# Sequence changes in a minibinder against a putative pterin-4-alpha-carbinolamine dehydratase

The target was a putative pterin-4-alpha-carbinolamine dehydratase.

Target sequence: MSHKLTGSARETALAGLPGWTDVPGRNAMTKSFKFADFNAAFGFMTRVALAAEKANHHPEWFNVYNRVEVILSTHDSGGVTDKDIALAQFMESVSGG

Starting binder sequence: VSDDDYEAVAVKITATIDGEEYIGYAVAYRFKGEPDYVYVDMDNVLFRNAKGKSKTLPVRAKLRVPR

A model of the two together, with the target as the first chain:
């Protein structure tokens, strides 16, 4: 089971993830990604899906045309964990090239 | 009890790459049996410089906890 990030550790981890914010009323973090077109958005989701399956940790997300809205939390831990931070870092690595 | 074997902490990493300072943030683990160290094992740490340029780098490190 992953450890929840709380207090200053959570703030510090989020400081390294531009555009990620807390979800009001949930122990979760969120970011909206915008791409040039649907192919780019779907390609992003496909690359992330492979990483998510390898990590056995999957995002809450949906796609409308060129936007992908993501929420990350670890359900069994009741909040944001290191698994969420790692997946967010991967999303950043593939979202801007 | 296994959930109490370590804690997740965040670390700030500064690297100089090609003469430019980059700052990255990673999650590290501090084990109860080794309180003087933290371990980083992340594949995709995001490093940024003051100009807004970024790099994603793997970090695998054993770091002594500063006092």

All structures, and the effect of every change on binding, were computed predictions rather than measurements.

## 1. E7A

The first candidate carried E7A, in the binder's first strand, where Glu7 had only grazed target His3. It was predicted to bind worse than the starting design, which remained the incumbent. The candidate could not be placed reliably on the target, and so faint an original contact did not explain the loss.

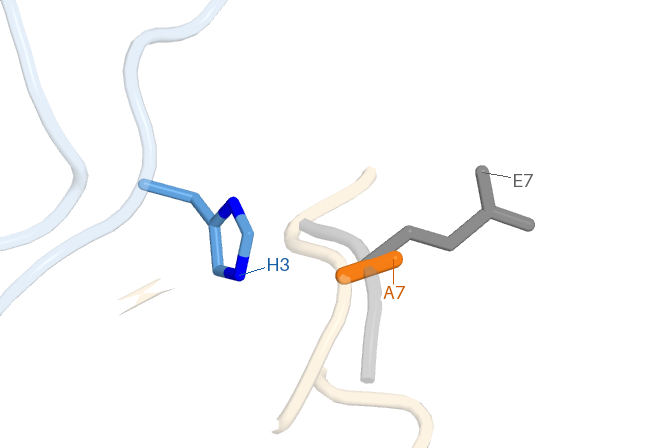
E7A beside target His3, with the old side chain in gray, the new one in orange and target residues in blue. Dashes in these pictures mark polar contacts in a single prediction; a bond that most other predictions lack is treated as absent in the text.

## 2. A10V

A10V enlarged a first-strand alanine that lay against Ala9, Thr12 and Ala13 of a target helix. Predicted binding was worse, and the change was dropped. No dependable pose emerged. A methyl group lets a strand lie very close to a helix, and branched valine may have been too bulky for that approach.

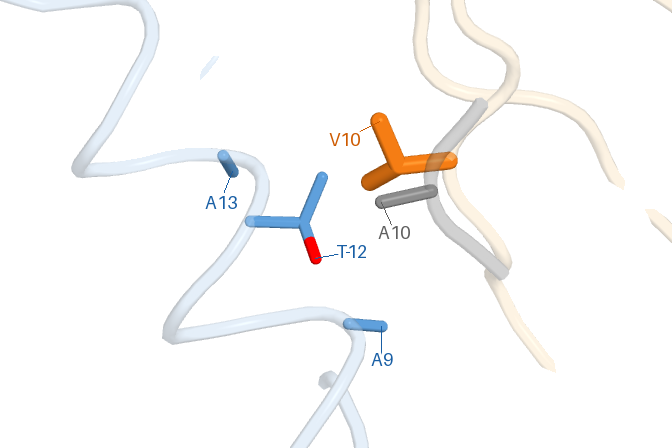
A10V with target Ala9, Thr12 and Ala13.

## 3. D3E

In a loop at the binder's N-terminus, D3E lengthened an acidic residue that had brushed target His3. The candidate was predicted to bind about as well as the incumbent and was not adopted. Glu3 made no lasting contact with the target, suggesting that this position contributed little with either acid.

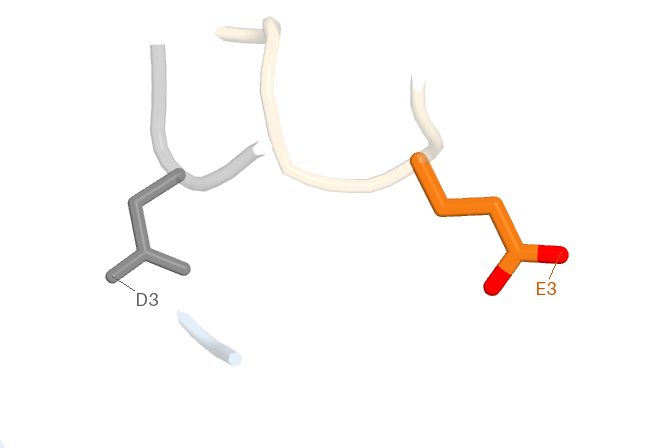
D3E, with the old binder laid onto the new pose and no target residue near enough to be drawn.

## 4. M42A

M42A shortened a residue in the binder's third strand, where methionine had rested on target Ala86 and Gln89. This candidate was predicted to bind far better and became the incumbent. Ala42 had no consistent contact with the target, so the gain probably came from removing something unfavorable. The long methionine may have propped the binder's sheet away from the target helix bearing Gln89, in which case its contacts had cost more than they contributed.

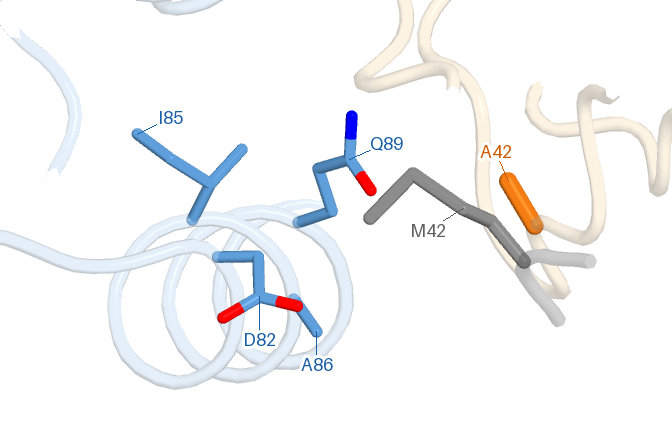
M42A with target Asp82, Ile85, Ala86 and Gln89.

## 5. A10L

A10L put leucine in place of the binder alanine facing target Ala9, Thr12 and Ala13. The result was far worse predicted binding, and the incumbent stood. As with valine, the binder's placement was uncertain. Extra hydrophobic surface helps only where there is room to bury it, and this face of the helix seemed to offer none.

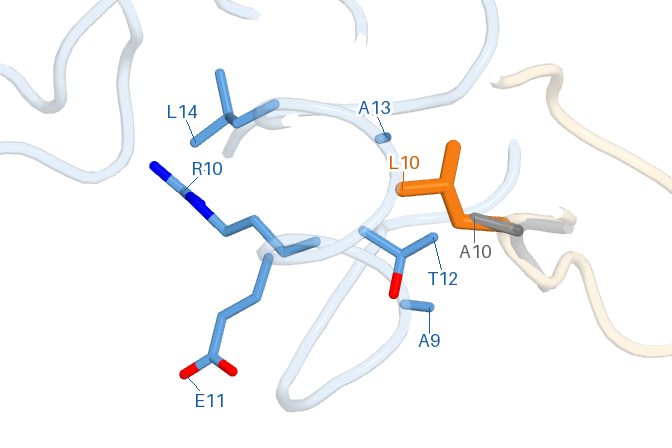
A10L, with the variant laid onto the earlier design's pose, beside target Ala9 through Leu14.

## 6. A8K

Binder Ala8, in the first strand, had leaned on target His3, and A8K gave it a long, positively charged side chain. The candidate was predicted to bind far worse and was discarded. Without a trustworthy pose, its contacts could not be assigned. Target Asp82 was nearby, but so was the nonpolar Leu5, and partly burying a charge there may have cost more than any attraction to the acid returned.

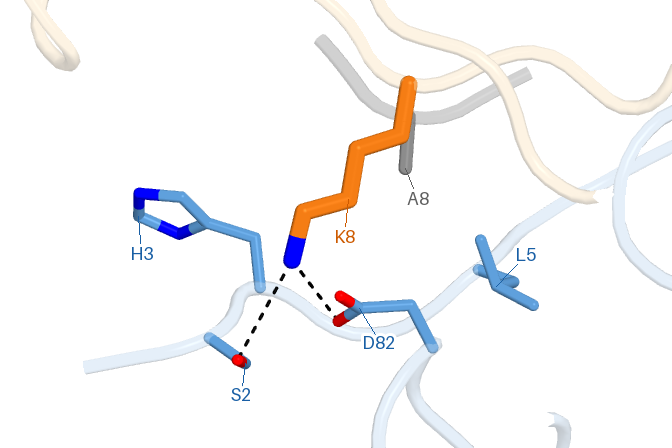
A8K with target Ser2, His3, Leu5 and Asp82.

## 7. V9T

V9T exchanged a methyl group for a hydroxyl at a first-strand position that had made only glancing contact with target Ala9. Binding was predicted to be better, and the candidate, carrying M42A and V9T, took over as the incumbent. Thr9 lightly touched target Leu5 as well as Ala9, while binder Leu46 lost its contact with target Glu92. These small shifts did not account for the gain. Threonine keeps the branched shape that favors a strand, and its polarity may have suited a partly exposed site.

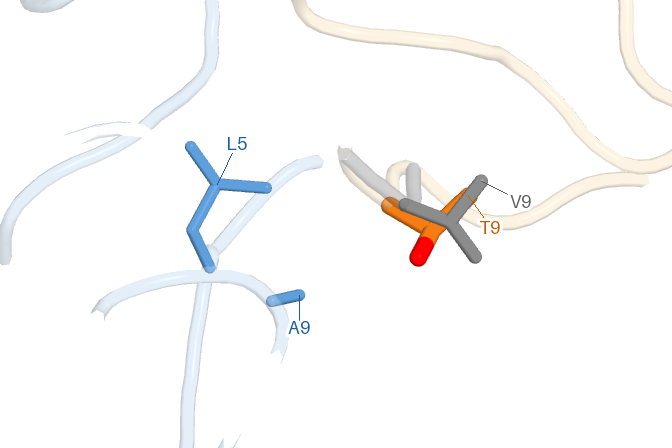
V9T with target Leu5 and Ala9.

## 8. A10S

A10S added a hydroxyl to the binder alanine nestled against target Ala9, Thr12 and Ala13. Far worse binding was predicted, so alanine was retained. Ser10 kept all of those neighbors and formed a hydrogen bond to the backbone of target Ala9. A helix backbone is largely satisfied by its own hydrogen bonds, so the new one may not have repaid the cost of stripping water from the hydroxyl. Together with valine and leucine, serine suggested a site that needed a side chain both tiny and nonpolar.

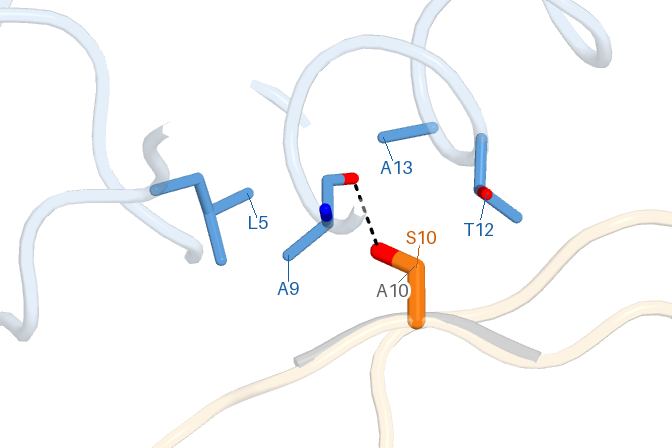
A10S with target Leu5, Ala9, Thr12 and Ala13.

## 9. A26R

In the binder's second strand, A26R replaced an alanine that had just reached target Gln89. This candidate was predicted to bind far worse than the incumbent and was set aside. It gave no reliable pose, leaving the cause open. Neighboring residues in a strand point to opposite faces, and binder Tyr25 and Val27 both faced the target, so the arginine may have disturbed the binder's own packing.

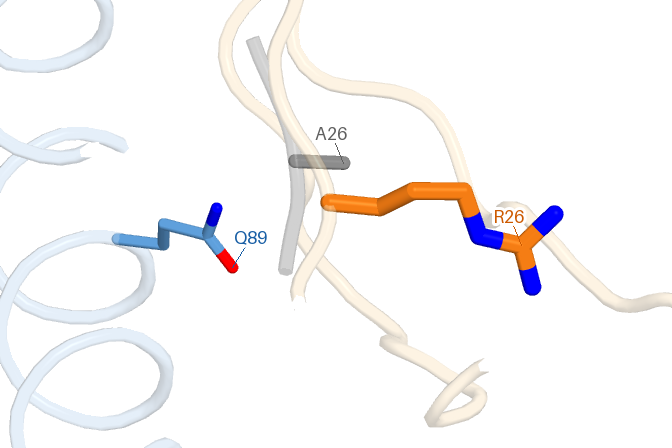
A26R with target Gln89.

## 10. Y25R

Y25R changed a second-strand tyrosine that lay across target Thr12, Ala15 and Gly16 and hydrogen-bonded through its backbone to target Gln89. The prediction was for far worse binding, and tyrosine stayed. Arg25 touched the same residues and kept the backbone bond, so the difference probably lay in the quality of the fit. Alanine and glycine leave a shallow patch on a helix that a flat ring can cover well, whereas a flexible, charged arginine would cover it poorly and find no acid there.

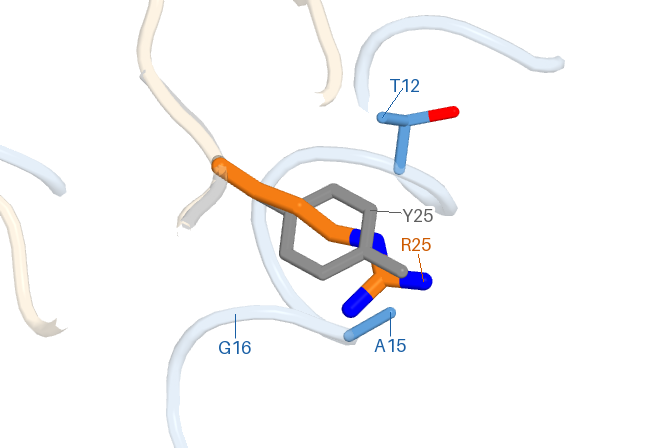
Y25R with target Thr12, Ala15 and Gly16.

## 11. N44Q

N44Q added a methylene to a binder loop residue that sat against target Gln89, Phe90 and Ser93. The candidate was predicted to bind far worse and did not displace the incumbent. Gln44 still met Gln89 and Phe90 but no longer Ser93. Elsewhere, binder Leu46 gained a backbone hydrogen bond to target Gln89 and a contact with Glu92, while binder Ala10 lost touch with target Ala9. The longer amide may have shifted how the sheet sat, or the loop may have relied on asparagine's tolerance for tight turns.

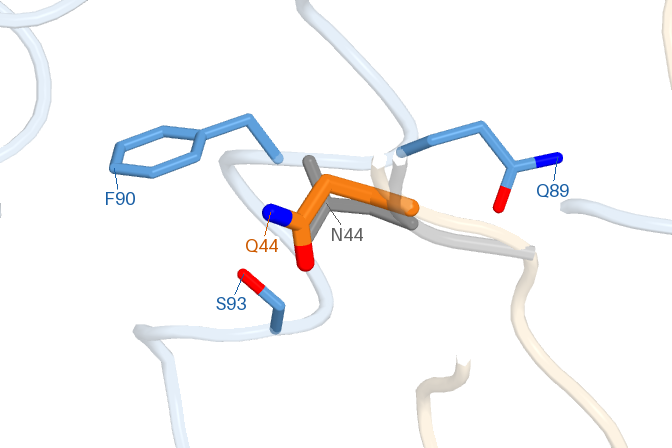
N44Q with target Gln89, Phe90 and Ser93.

## 12. A8L

A8L placed a larger nonpolar side chain on binder Ala8, whose contact had been with target His3. Predicted to bind better, this candidate became the incumbent, adding A8L to M42A and V9T. Leu8 kept His3 and also reached target Leu5 and Asp82, and binder Leu46 regained its contact with target Glu92. Leucine apparently filled a space that alanine had left open between the target's N-terminal loop and the helix beginning at Asp82. The contrast with lysine suggested that this space accepted bulk, provided it was nonpolar.

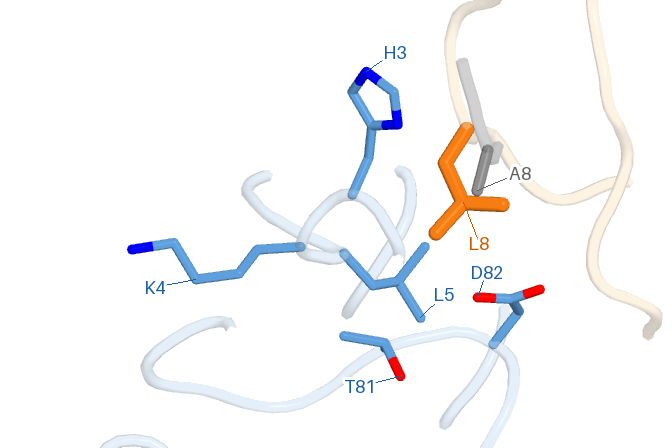
A8L with target His3, Lys4, Leu5, Thr81 and Asp82.

## 13. K12A

K12A trimmed a first-strand lysine that had made marginal contact with target Thr12. Predicted binding was essentially unchanged, and the incumbent was kept. Binder Ala12 had no persistent partner on the target. The lysine had probably pointed mostly into solvent, where neither its length nor its charge mattered much.

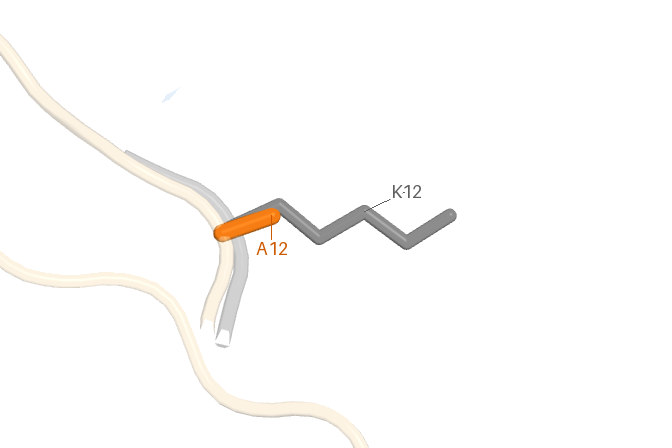
K12A, with no target residue close enough to be drawn.

## 14. T56K

In the binder's fifth strand, T56K replaced a threonine resting on target Ser93. The candidate was predicted to bind worse and was not carried forward. Lys56 kept the Ser93 contact and hydrogen-bonded to the backbone of target Glu92, and binder Asn44 also touched Ser93. However, binder Tyr25 lost its backbone hydrogen bond to target Gln89, and binder Leu46 came away from Glu92. A new bond at the rim seemed a poor exchange for these more central interactions.

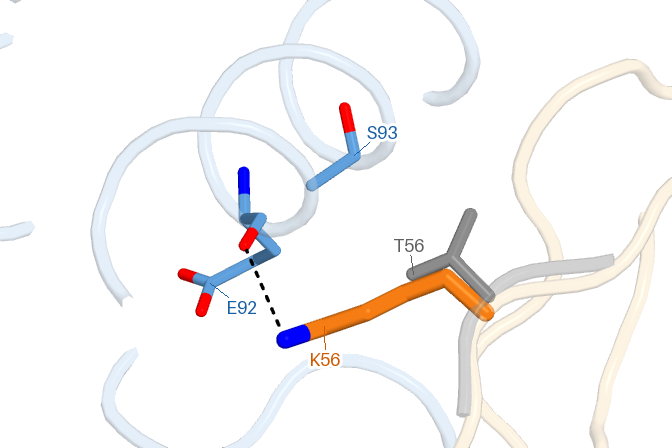
T56K with target Glu92 and Ser93.

## 15. A10R

A10R introduced arginine where binder Ala10 met target Ala9, Thr12 and Ala13. Far worse binding was predicted, leaving the incumbent in place. The candidate found no well-defined position on the target. Arginine combined bulk with polarity, each of which had already appeared unwelcome at this close contact.

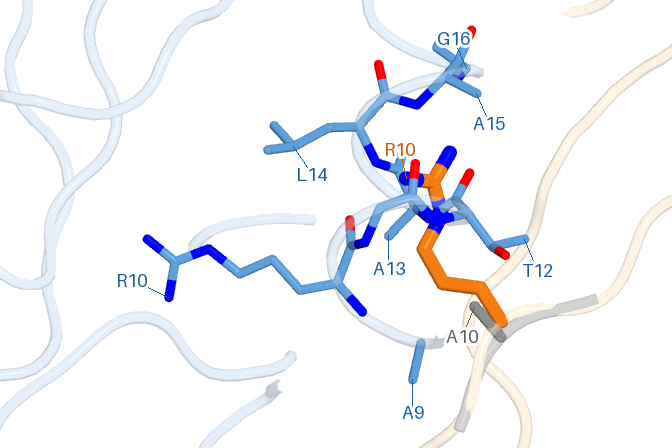
A10R, with the variant laid onto the earlier design's pose, beside target Ala9 through Gly16.

## 16. N44Q

N44Q was now made in the incumbent containing Leu8, where binder Asn44 touched target Gln89 and Phe90. Once more the candidate was predicted to bind far worse, and it was dropped. Gln44 kept both contacts, and binder Leu46 again gained a backbone hydrogen bond to target Gln89. No contact was lost this time, so the contacts did not explain the penalty. Its recurrence pointed to the local geometry of asparagine, more than to the loss of Ser93 seen earlier.

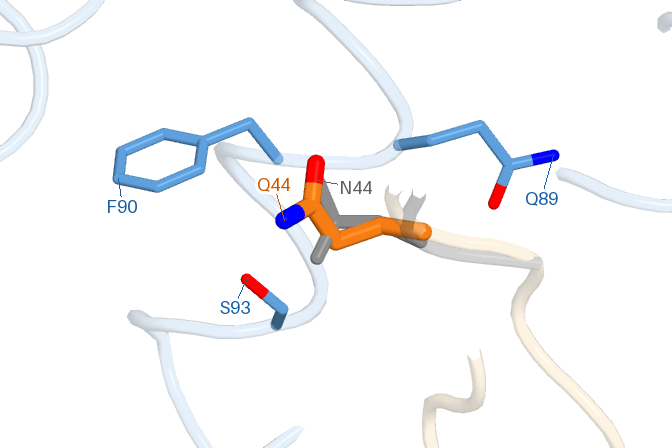
N44Q in the Leu8 background, with target Gln89, Phe90 and Ser93.

## The final design and what the predictions favored

The best design combined M42A, V9T and A8L. It was predicted to bind far better than the starting design, with a confidently modelled interface.

Final binder sequence: VSDDDYELTAVKITATIDGEEYIGYAVAYRFKGEPDYVYVDADNVLFRNAKGKSKTLPVRAKLRVPR

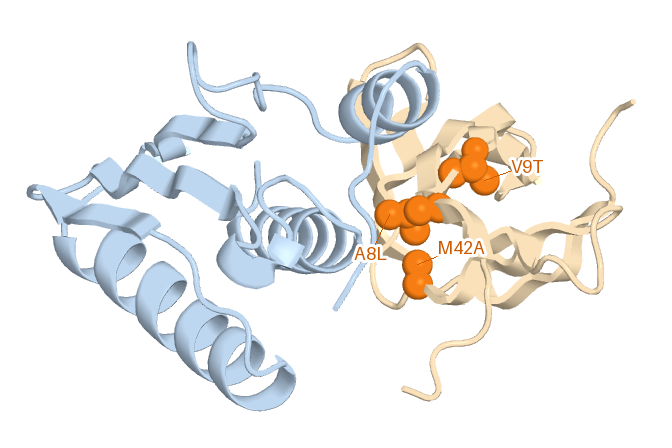
The final complex, with the target in pale blue, the binder in pale orange and side chains that differ from the start as orange spheres.

The predictions favored a sheet lying close against the target's helices, with side chains matched to the room available. On the helix spanning target Ala9 to Gly16, binder position 10 needed a tiny nonpolar group, and alanine outperformed every replacement tried. At position 25, a flat tyrosine ring over target Thr12, Ala15 and Gly16 was strongly preferred to arginine. The roomier site among target His3, Leu5 and Asp82 favored leucine at position 8, with threonine preferred to valine beside it at position 9.

Along the helix bearing target Gln89, the predictions favored compact residues: alanine at binder position 42, asparagine at 44 and threonine at 56. The remaining contacts came from positions that were never varied. Binder Tyr6 hydrogen-bonded to target His3 and Tyr29 to Asp82, while Val27 lay against Asp82 and Ile85, Leu46 against Pro18 and Glu92, and Arg48 against Pro18.

The predictions argued against long, positively charged side chains at binder positions 8, 10, 25, 26 and 56, and against trimming Glu7, although the changes at positions 3 and 12 made little difference. Added hydrogen bonds did not rescue the changes at positions 10, 44 or 56. Overall, the predictions favored removing bulk where the surfaces seemed crowded and adding nonpolar bulk only where there was a gap to fill.